# A minibinder interface on ribose-5-phosphate isomerase B

The starting design is a 94-residue helical minibinder that rests its second and third helices against the target, ribose-5-phosphate isomerase B. All structures and binding effects described here are computed predictions, not measurements.

Target sequence: MKIALGSDHGGFNLKNLIIDHLKQKGIECEDLGCHSTDSCDYPEFGLKVAKAVKSKEYDFGIIVCGTGIGISIAANKVPGIRAAHCTDSFTARATRQHNNSNILALGERITGPSIALDIVDAFLSTDFEGGRHEKRVNMIEEIEKEYLK

Starting design: GLSPREQLRIAIELLEFLEEELPGKVTPILRYAYNLATRRAREAPEITEEHVEQARSQLRGFIRRLPEEDRRRLERYAAERSPEAAELVRELAR

A model of the two together, with the target as the first chain:
Amino acid sequence: MKIALGSDHGGFNLKNLIIDHLKQKGIECEDLGCHSTDSCDYPEFGLKVAKAVKSKEYDFGIIVCGTGIGISIAANKVPGIRAAHCTDSFTARATRQHNNSNILALGERITGPSIALDIVDAFLSTDFEGGRHEKRVNMIEEIEKEYLK
Amino acid sequence: GLSPREQLRIAIELLEFLEEELPGKVTPILRYAYNLATRRAREAPEITEEHVEQARSQLRGFIRRLPEEDRRRLERYAAERSPEAAELVRELAR
């Protein structure tokens, strides 16, 4: 399992906490930036992670900003990417089971450290269920083909 | 009925069988789920229904994607362990 991570300055500390958590579990991960608390633009890092996951080099991505919302919007502009902003373990499981999300988005100002790590664990431990959910994921891909060129 | 800890233990037994006897079918996600469940069983002072559901949801996705031959091996293993394990496999395969 190989994970790409990205954040703006507002998600920098939580991103690093997640990296430490994954390393303690022996999970290969790559920090695609940003690399300091100096102000930076979340769309750049959302895009970097989205491209990394799209290339199939990484199994999943994790992206963090102040709220998790802006960076997820940016990542979702990349065809083939399904970034899910999660605030609890239930939504992290559900988005994997039903939506086959390939990027998890978190907000450092929204979710405390312990809960964030629980969300990461739920996301990375849950398989896509397939079946009728695959049909709906394919419908999302059709939307991308029509409107995202 | 079974306590959450007993339910988690049964889920772990099934995950362990899959990892040990079907290693060519084990995914990184299944391994993550197995390691997470075993650590919780060892270290958590209290096992919650959410812990159990997390382990069960992993099994559900995996079992439904197993080839029939491998699923029958899992069913036989579960039946040898307990009636509760056998019922869990049937429930998750549905």

Binder helix 2 lays P28, I29, Y32, A33 and L36 across a surface formed mainly by the target's M1 and its stretch from D121 to D127, where a helix runs out into a loop. From helix 3, the binder's E50 and Q54 reach target R93. Each mutant is built on, and compared with, the best design so far, called the template.

## The middle of helix 2 and the charged flanks

Y32→R, in binder helix 2, is predicted to impair binding severely. The tyrosine lies against target M1, K25, I27, D121, L124 and S125 and hydrogen-bonds to D121, whereas the arginine mutant cannot be placed reliably on the target. Arginine could in principle pair with the aspartate, but it is probably a poor substitute for a flat ring on this partly nonpolar surface.

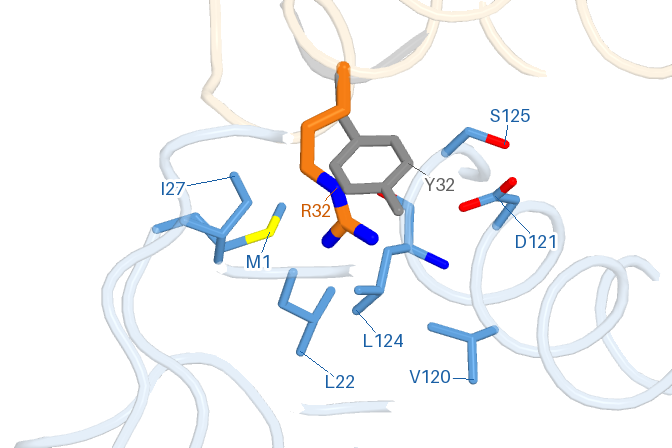
Y32→R is overlaid on the template's pose near target M1, I27, D121 and L124, with the old side chain gray, the new one orange and target residues blue. Each close-up shows one of several predicted models, with close polar atoms joined by dashes; only those that persist from model to model count as bonds in the text.

E50→K and R60→Y, both in helix 3, are together predicted to destabilize the complex. Binder E50 forms a salt bridge with target R93, while R60 has no lasting contact with the target. The mutant's position is uncertain, so its contacts are unknown. Repulsion between lysine and the target arginine is a plausible cause, though the two mutations cannot be separated.

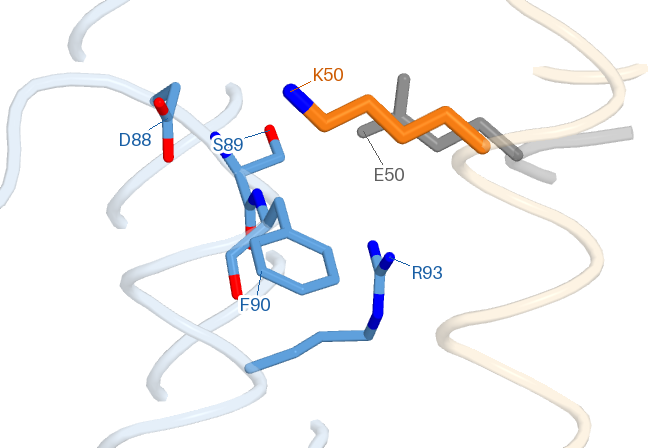
E50→K is superimposed on the template's pose beside target D88, S89, F90 and R93.

With R39→E, further along helix 2, binding is predicted to improve. The original arginine sits close to target K25, putting two positive charges side by side, and glutamate forms a salt bridge with that same lysine. The gain most likely comes from exchanging repulsion for attraction. This mutant becomes the template.

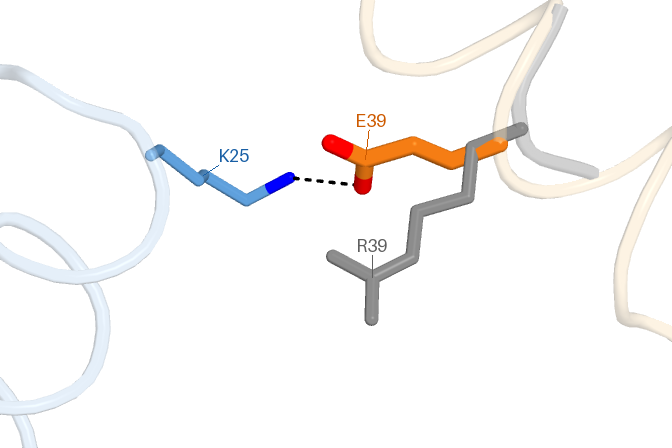
R39→E is shown with target K25.

Combining L18→I in helix 1 with E50→D in helix 3 is predicted to stabilize the complex. Binder residue 18 makes no regular target contact in either form. The shorter aspartate keeps the salt bridge to target R93 and adds a hydrogen bond to target S89, while binder R65 loses one to the backbone of target F128. A better-placed carboxylate may explain the gain, but an effect of I18 within the binder cannot be excluded. Both mutations are carried forward.

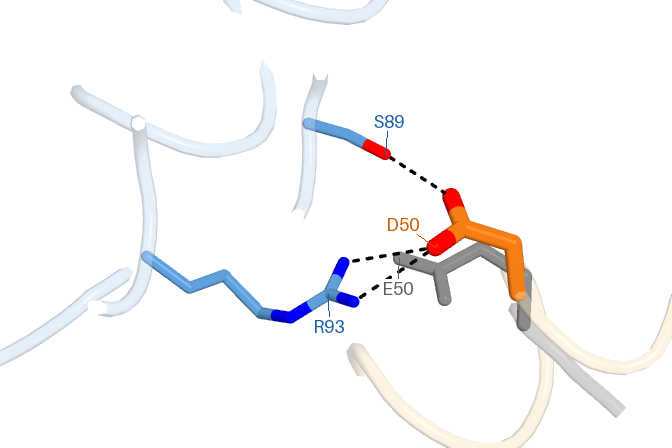
E50→D appears alongside target S89 and R93.

## Along the target's helix and loop, D118 to D127

Y32→W in helix 2, paired with R65→W in helix 3, is predicted to destabilize the complex greatly. The pair replaces both the tyrosine that bonds to target D121 and an arginine that, in this template, forms a salt bridge with target D127. No dependable bound arrangement emerges. Tryptophan is aromatic but larger than tyrosine and lacks its hydroxyl, so it may fit the site badly, although either mutation could be responsible.

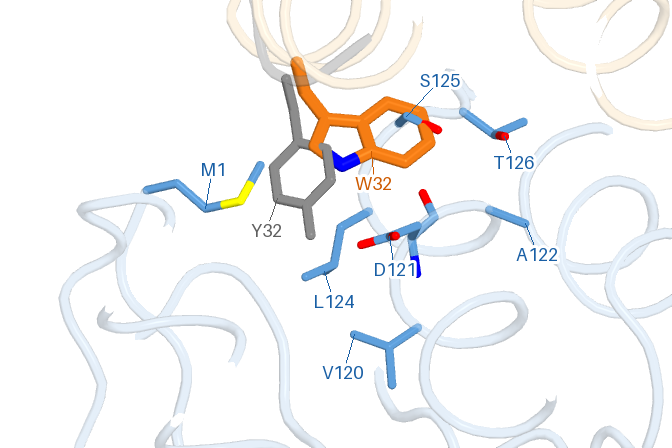
Y32→W is laid onto the template's pose among target M1, D121, L124 and S125.

The helix 3 mutation Q58→R is predicted to impair binding sharply. Glutamine hydrogen-bonds to the backbone of target S125 and D127 and to the D127 side chain, and rests against S125 and T126. Arginine engages only S125. Binder A33 also loses touch with target S125, and binder D50 lets go of target S89 and R93, suggesting that the longer side chain shifts the binder well beyond the mutated site.

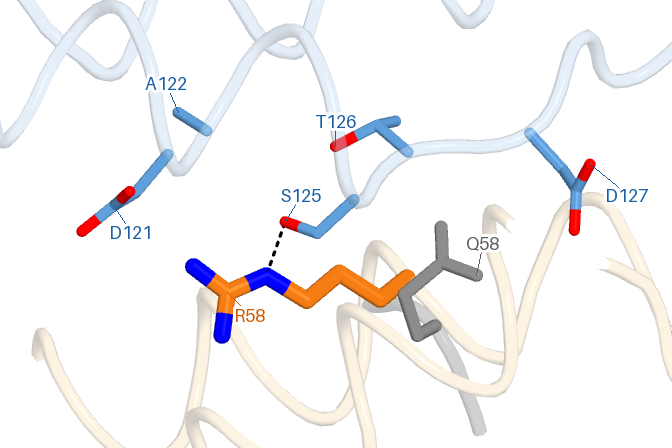
Q58→R is drawn with target S125, T126 and D127.

For R40→H, in helix 2, the prediction is a less stable complex. The arginine forms a salt bridge with target D118, whereas histidine, shorter and mostly uncharged at neutral pH, makes no persistent target contact. Binder R65 regains its hydrogen bond to the backbone of target F128, which apparently does not make up for the missing charge pair.

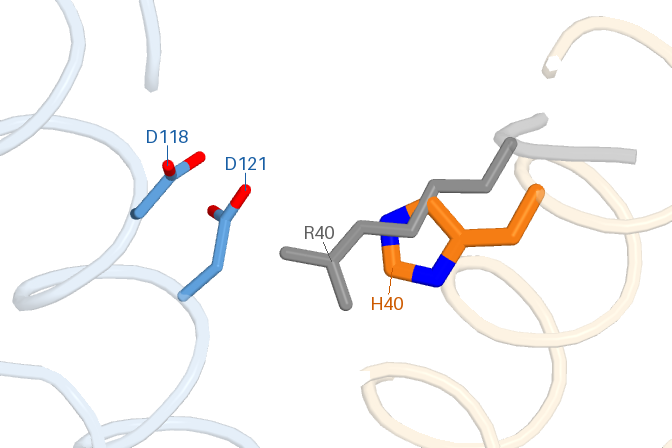
R40→H is shown near target D118 and D121.

Q54→Y, in helix 3, is predicted to destabilize the complex substantially. The glutamine sits against target R93 and A122 and hydrogen-bonds to R93, S125 and T126. With tyrosine, the binder has no well-defined placement. An amide can donate and accept hydrogen bonds in several directions, and a bulky ring with a distant hydroxyl probably cannot serve the same partners.

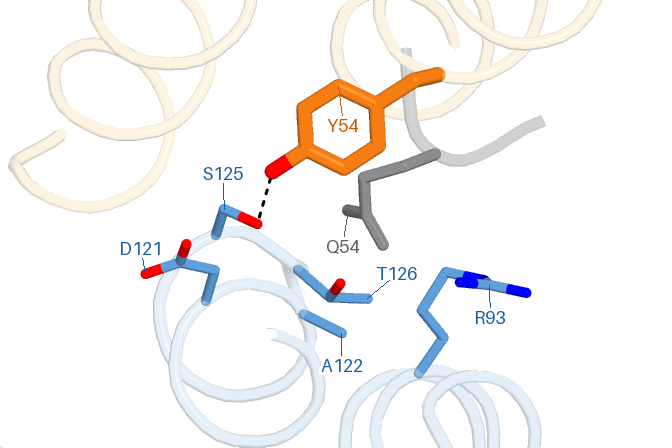
Q54→Y is surrounded by target R93, A122, S125 and T126.

## Both ends of helix 2 and the adjoining helix 3

Two helix 2 mutations, I29→Y and L36→M, are jointly predicted to impair binding by a wide margin. In the template, binder I29 nestles against target F60, S125, T126 and D127, and binder L36 leans on target D121. The mutant's arrangement is too uncertain to supply new contacts. Tyrosine may be too large for the space at position 29, but this pair alone cannot assign the loss.

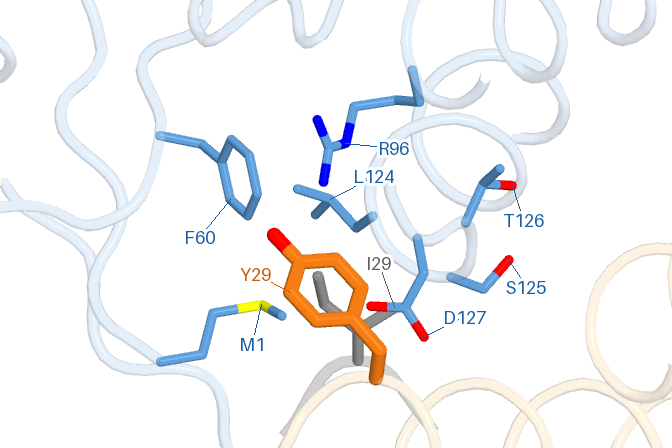
I29→Y is overlaid on the template's pose near target F60, S125, T126 and D127.

When Y32→N in helix 2 accompanies R65→Q in helix 3, the complex is predicted to be far less stable. Asparagine is too small to cover the target surface that the tyrosine spans, and neutral glutamine cannot form the arginine's salt bridge with target D127. The mutant again lacks a trustworthy bound position. The result agrees with the other replacements of Y32, though it does not isolate that residue.

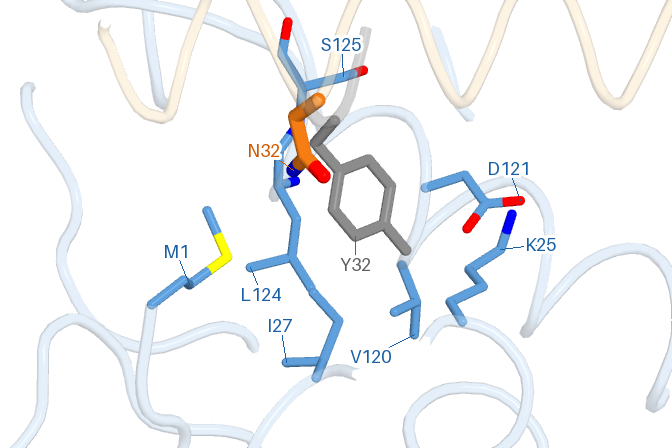
Y32→N is superimposed on the template's pose with target M1, K25, I27, D121 and L124.

I29→N, near the start of helix 2, is predicted to improve binding. Asparagine keeps the isoleucine's contacts with target F60, S125, T126 and D127, and also reaches target L124, hydrogen-bonding to its backbone. Backbone carbonyls at the end of a helix often lack partners, which may be why a compact amide suits this spot. Target D127 meanwhile loses its salt bridge with binder R65 and gains packing and a hydrogen bond from T27, in the binder loop before helix 2. The template now includes N29.

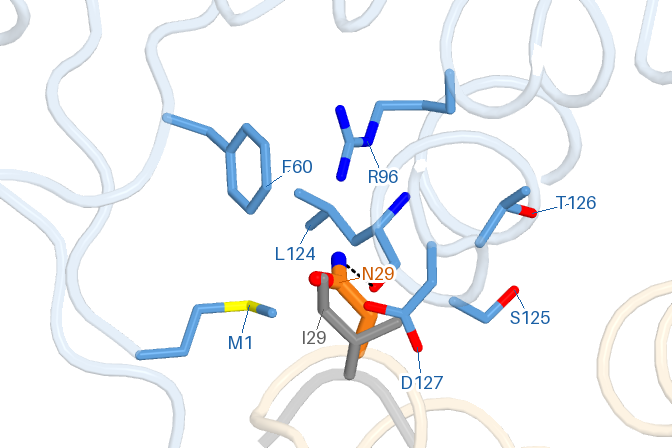
I29→N is shown with target F60 and the stretch from L124 to D127.

R40→D in helix 2 plus E53→G in helix 3 is predicted to impair binding heavily. The salt bridge from binder R40 to target D118 disappears, as does the marginal contact of binder E53 with target R93, and neither new residue holds on to the target. Binder D50 also loses its salt bridge to R93. Aspartate may be repelled by the acidic target surface, and glycine may loosen helix 3, but their shares are unknown.

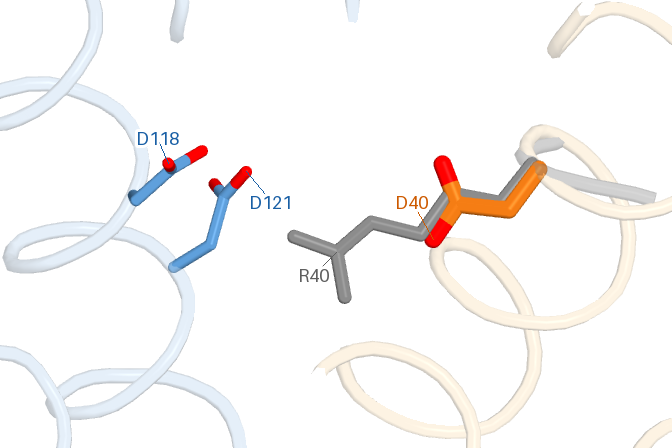
R40→D appears with target D118 and D121.

A large predicted destabilization follows from N29→Y in helix 2. Tyrosine still meets target F60, S125, T126 and D127 and now touches target M1, but the backbone hydrogen bond to target L124 is gone. Binder T27 parts from D127 and binder P28 from M1, as though the ring pushes this end of the helix away. Binder Q58 gains contact with target S125 and binder R65 pairs with D127 again, seemingly without compensating.

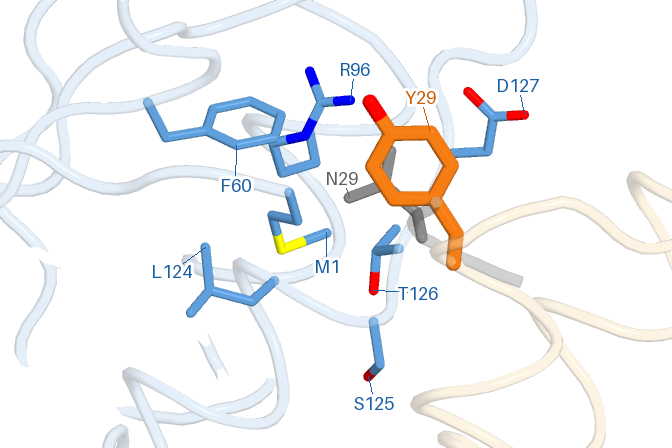
N29→Y is drawn among target M1, F60, L124 and D127.

Together, N29→A in helix 2 and Q58→N in helix 3 are predicted to impair binding. Alanine touches only target S125 and T126 and has no side-chain donor for the L124 backbone. The shorter amide at binder position 58 bonds to the backbone of target S125, giving up the glutamine's contacts with T126 and D127. Binder A33 loses S125, while the salt bridge from binder R65 to D127 returns. Both mutations shed contacts, so either may contribute.

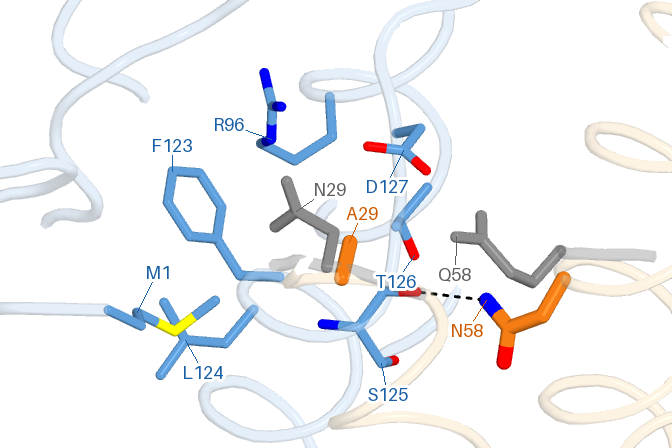
N29→A and Q58→N are shown along target L124, S125, T126 and D127.

L30→V, in helix 2, is predicted to destabilize the complex. Both side chains merely graze target D127, and elsewhere binder Y32 gains contact with target L22 and binder R65 recovers its salt bridge with D127. These contacts do not explain the loss. Valine's lower helix propensity is one possible reason.

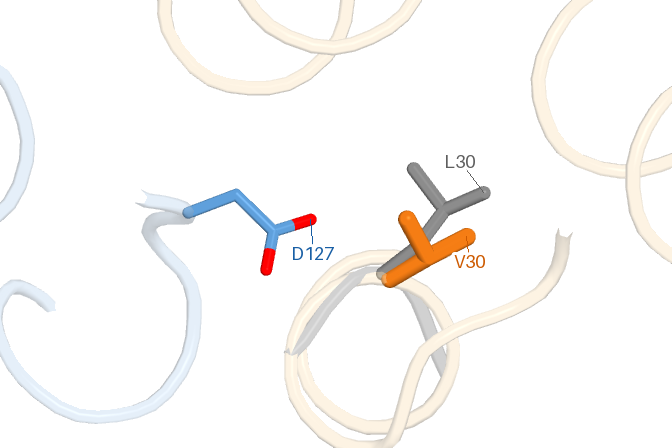
L30→V is shown beside target D127.

## The interface as a whole

The best design of the series carries L18→I, I29→N, R39→E and E50→D. It is predicted to bind far better than the starting design, and its interface is modelled with confidence.

Final design: GLSPREQLRIAIELLEFIEEELPGKVTPNLRYAYNLATERAREAPEITEDHVEQARSQLRGFIRRLPEEDRRRLERYAAERSPEAAELVRELAR

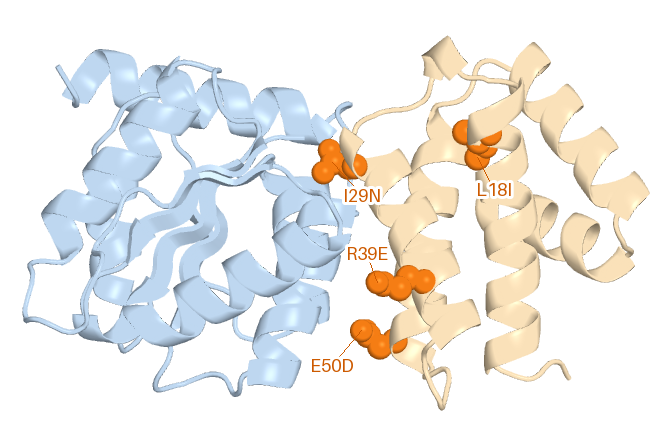
The whole final complex has the target in pale blue and the binder in pale orange, with side chains that differ from the start as orange spheres.

At the centre, the predictions favor a binder that grips the end of the target helix and the following loop with closely fitted hydrogen-bonding groups. That means a tyrosine at binder position 32 to cover target M1, I27 and L124 and bond to D121, and an asparagine at 29 for the L124 backbone. Glutamines at binder positions 54 and 58 engage target R93 and S125 to D127. Binder T27, P28, A33 and L36 add supporting contacts, and leucine is preferred to valine at 30.

Around this centre, the predictions favor complementary charges: an acid at binder position 39 for target K25, arginine at 40 for target D118, and an acid at 50 for target R93, with aspartate tested only alongside I18. A salt bridge from binder R65 to target D127 appears dispensable. The predictions disfavor like charges at these flanking sites, replacement of Y32, and bulkier side chains at binder positions 29, 54 and 58.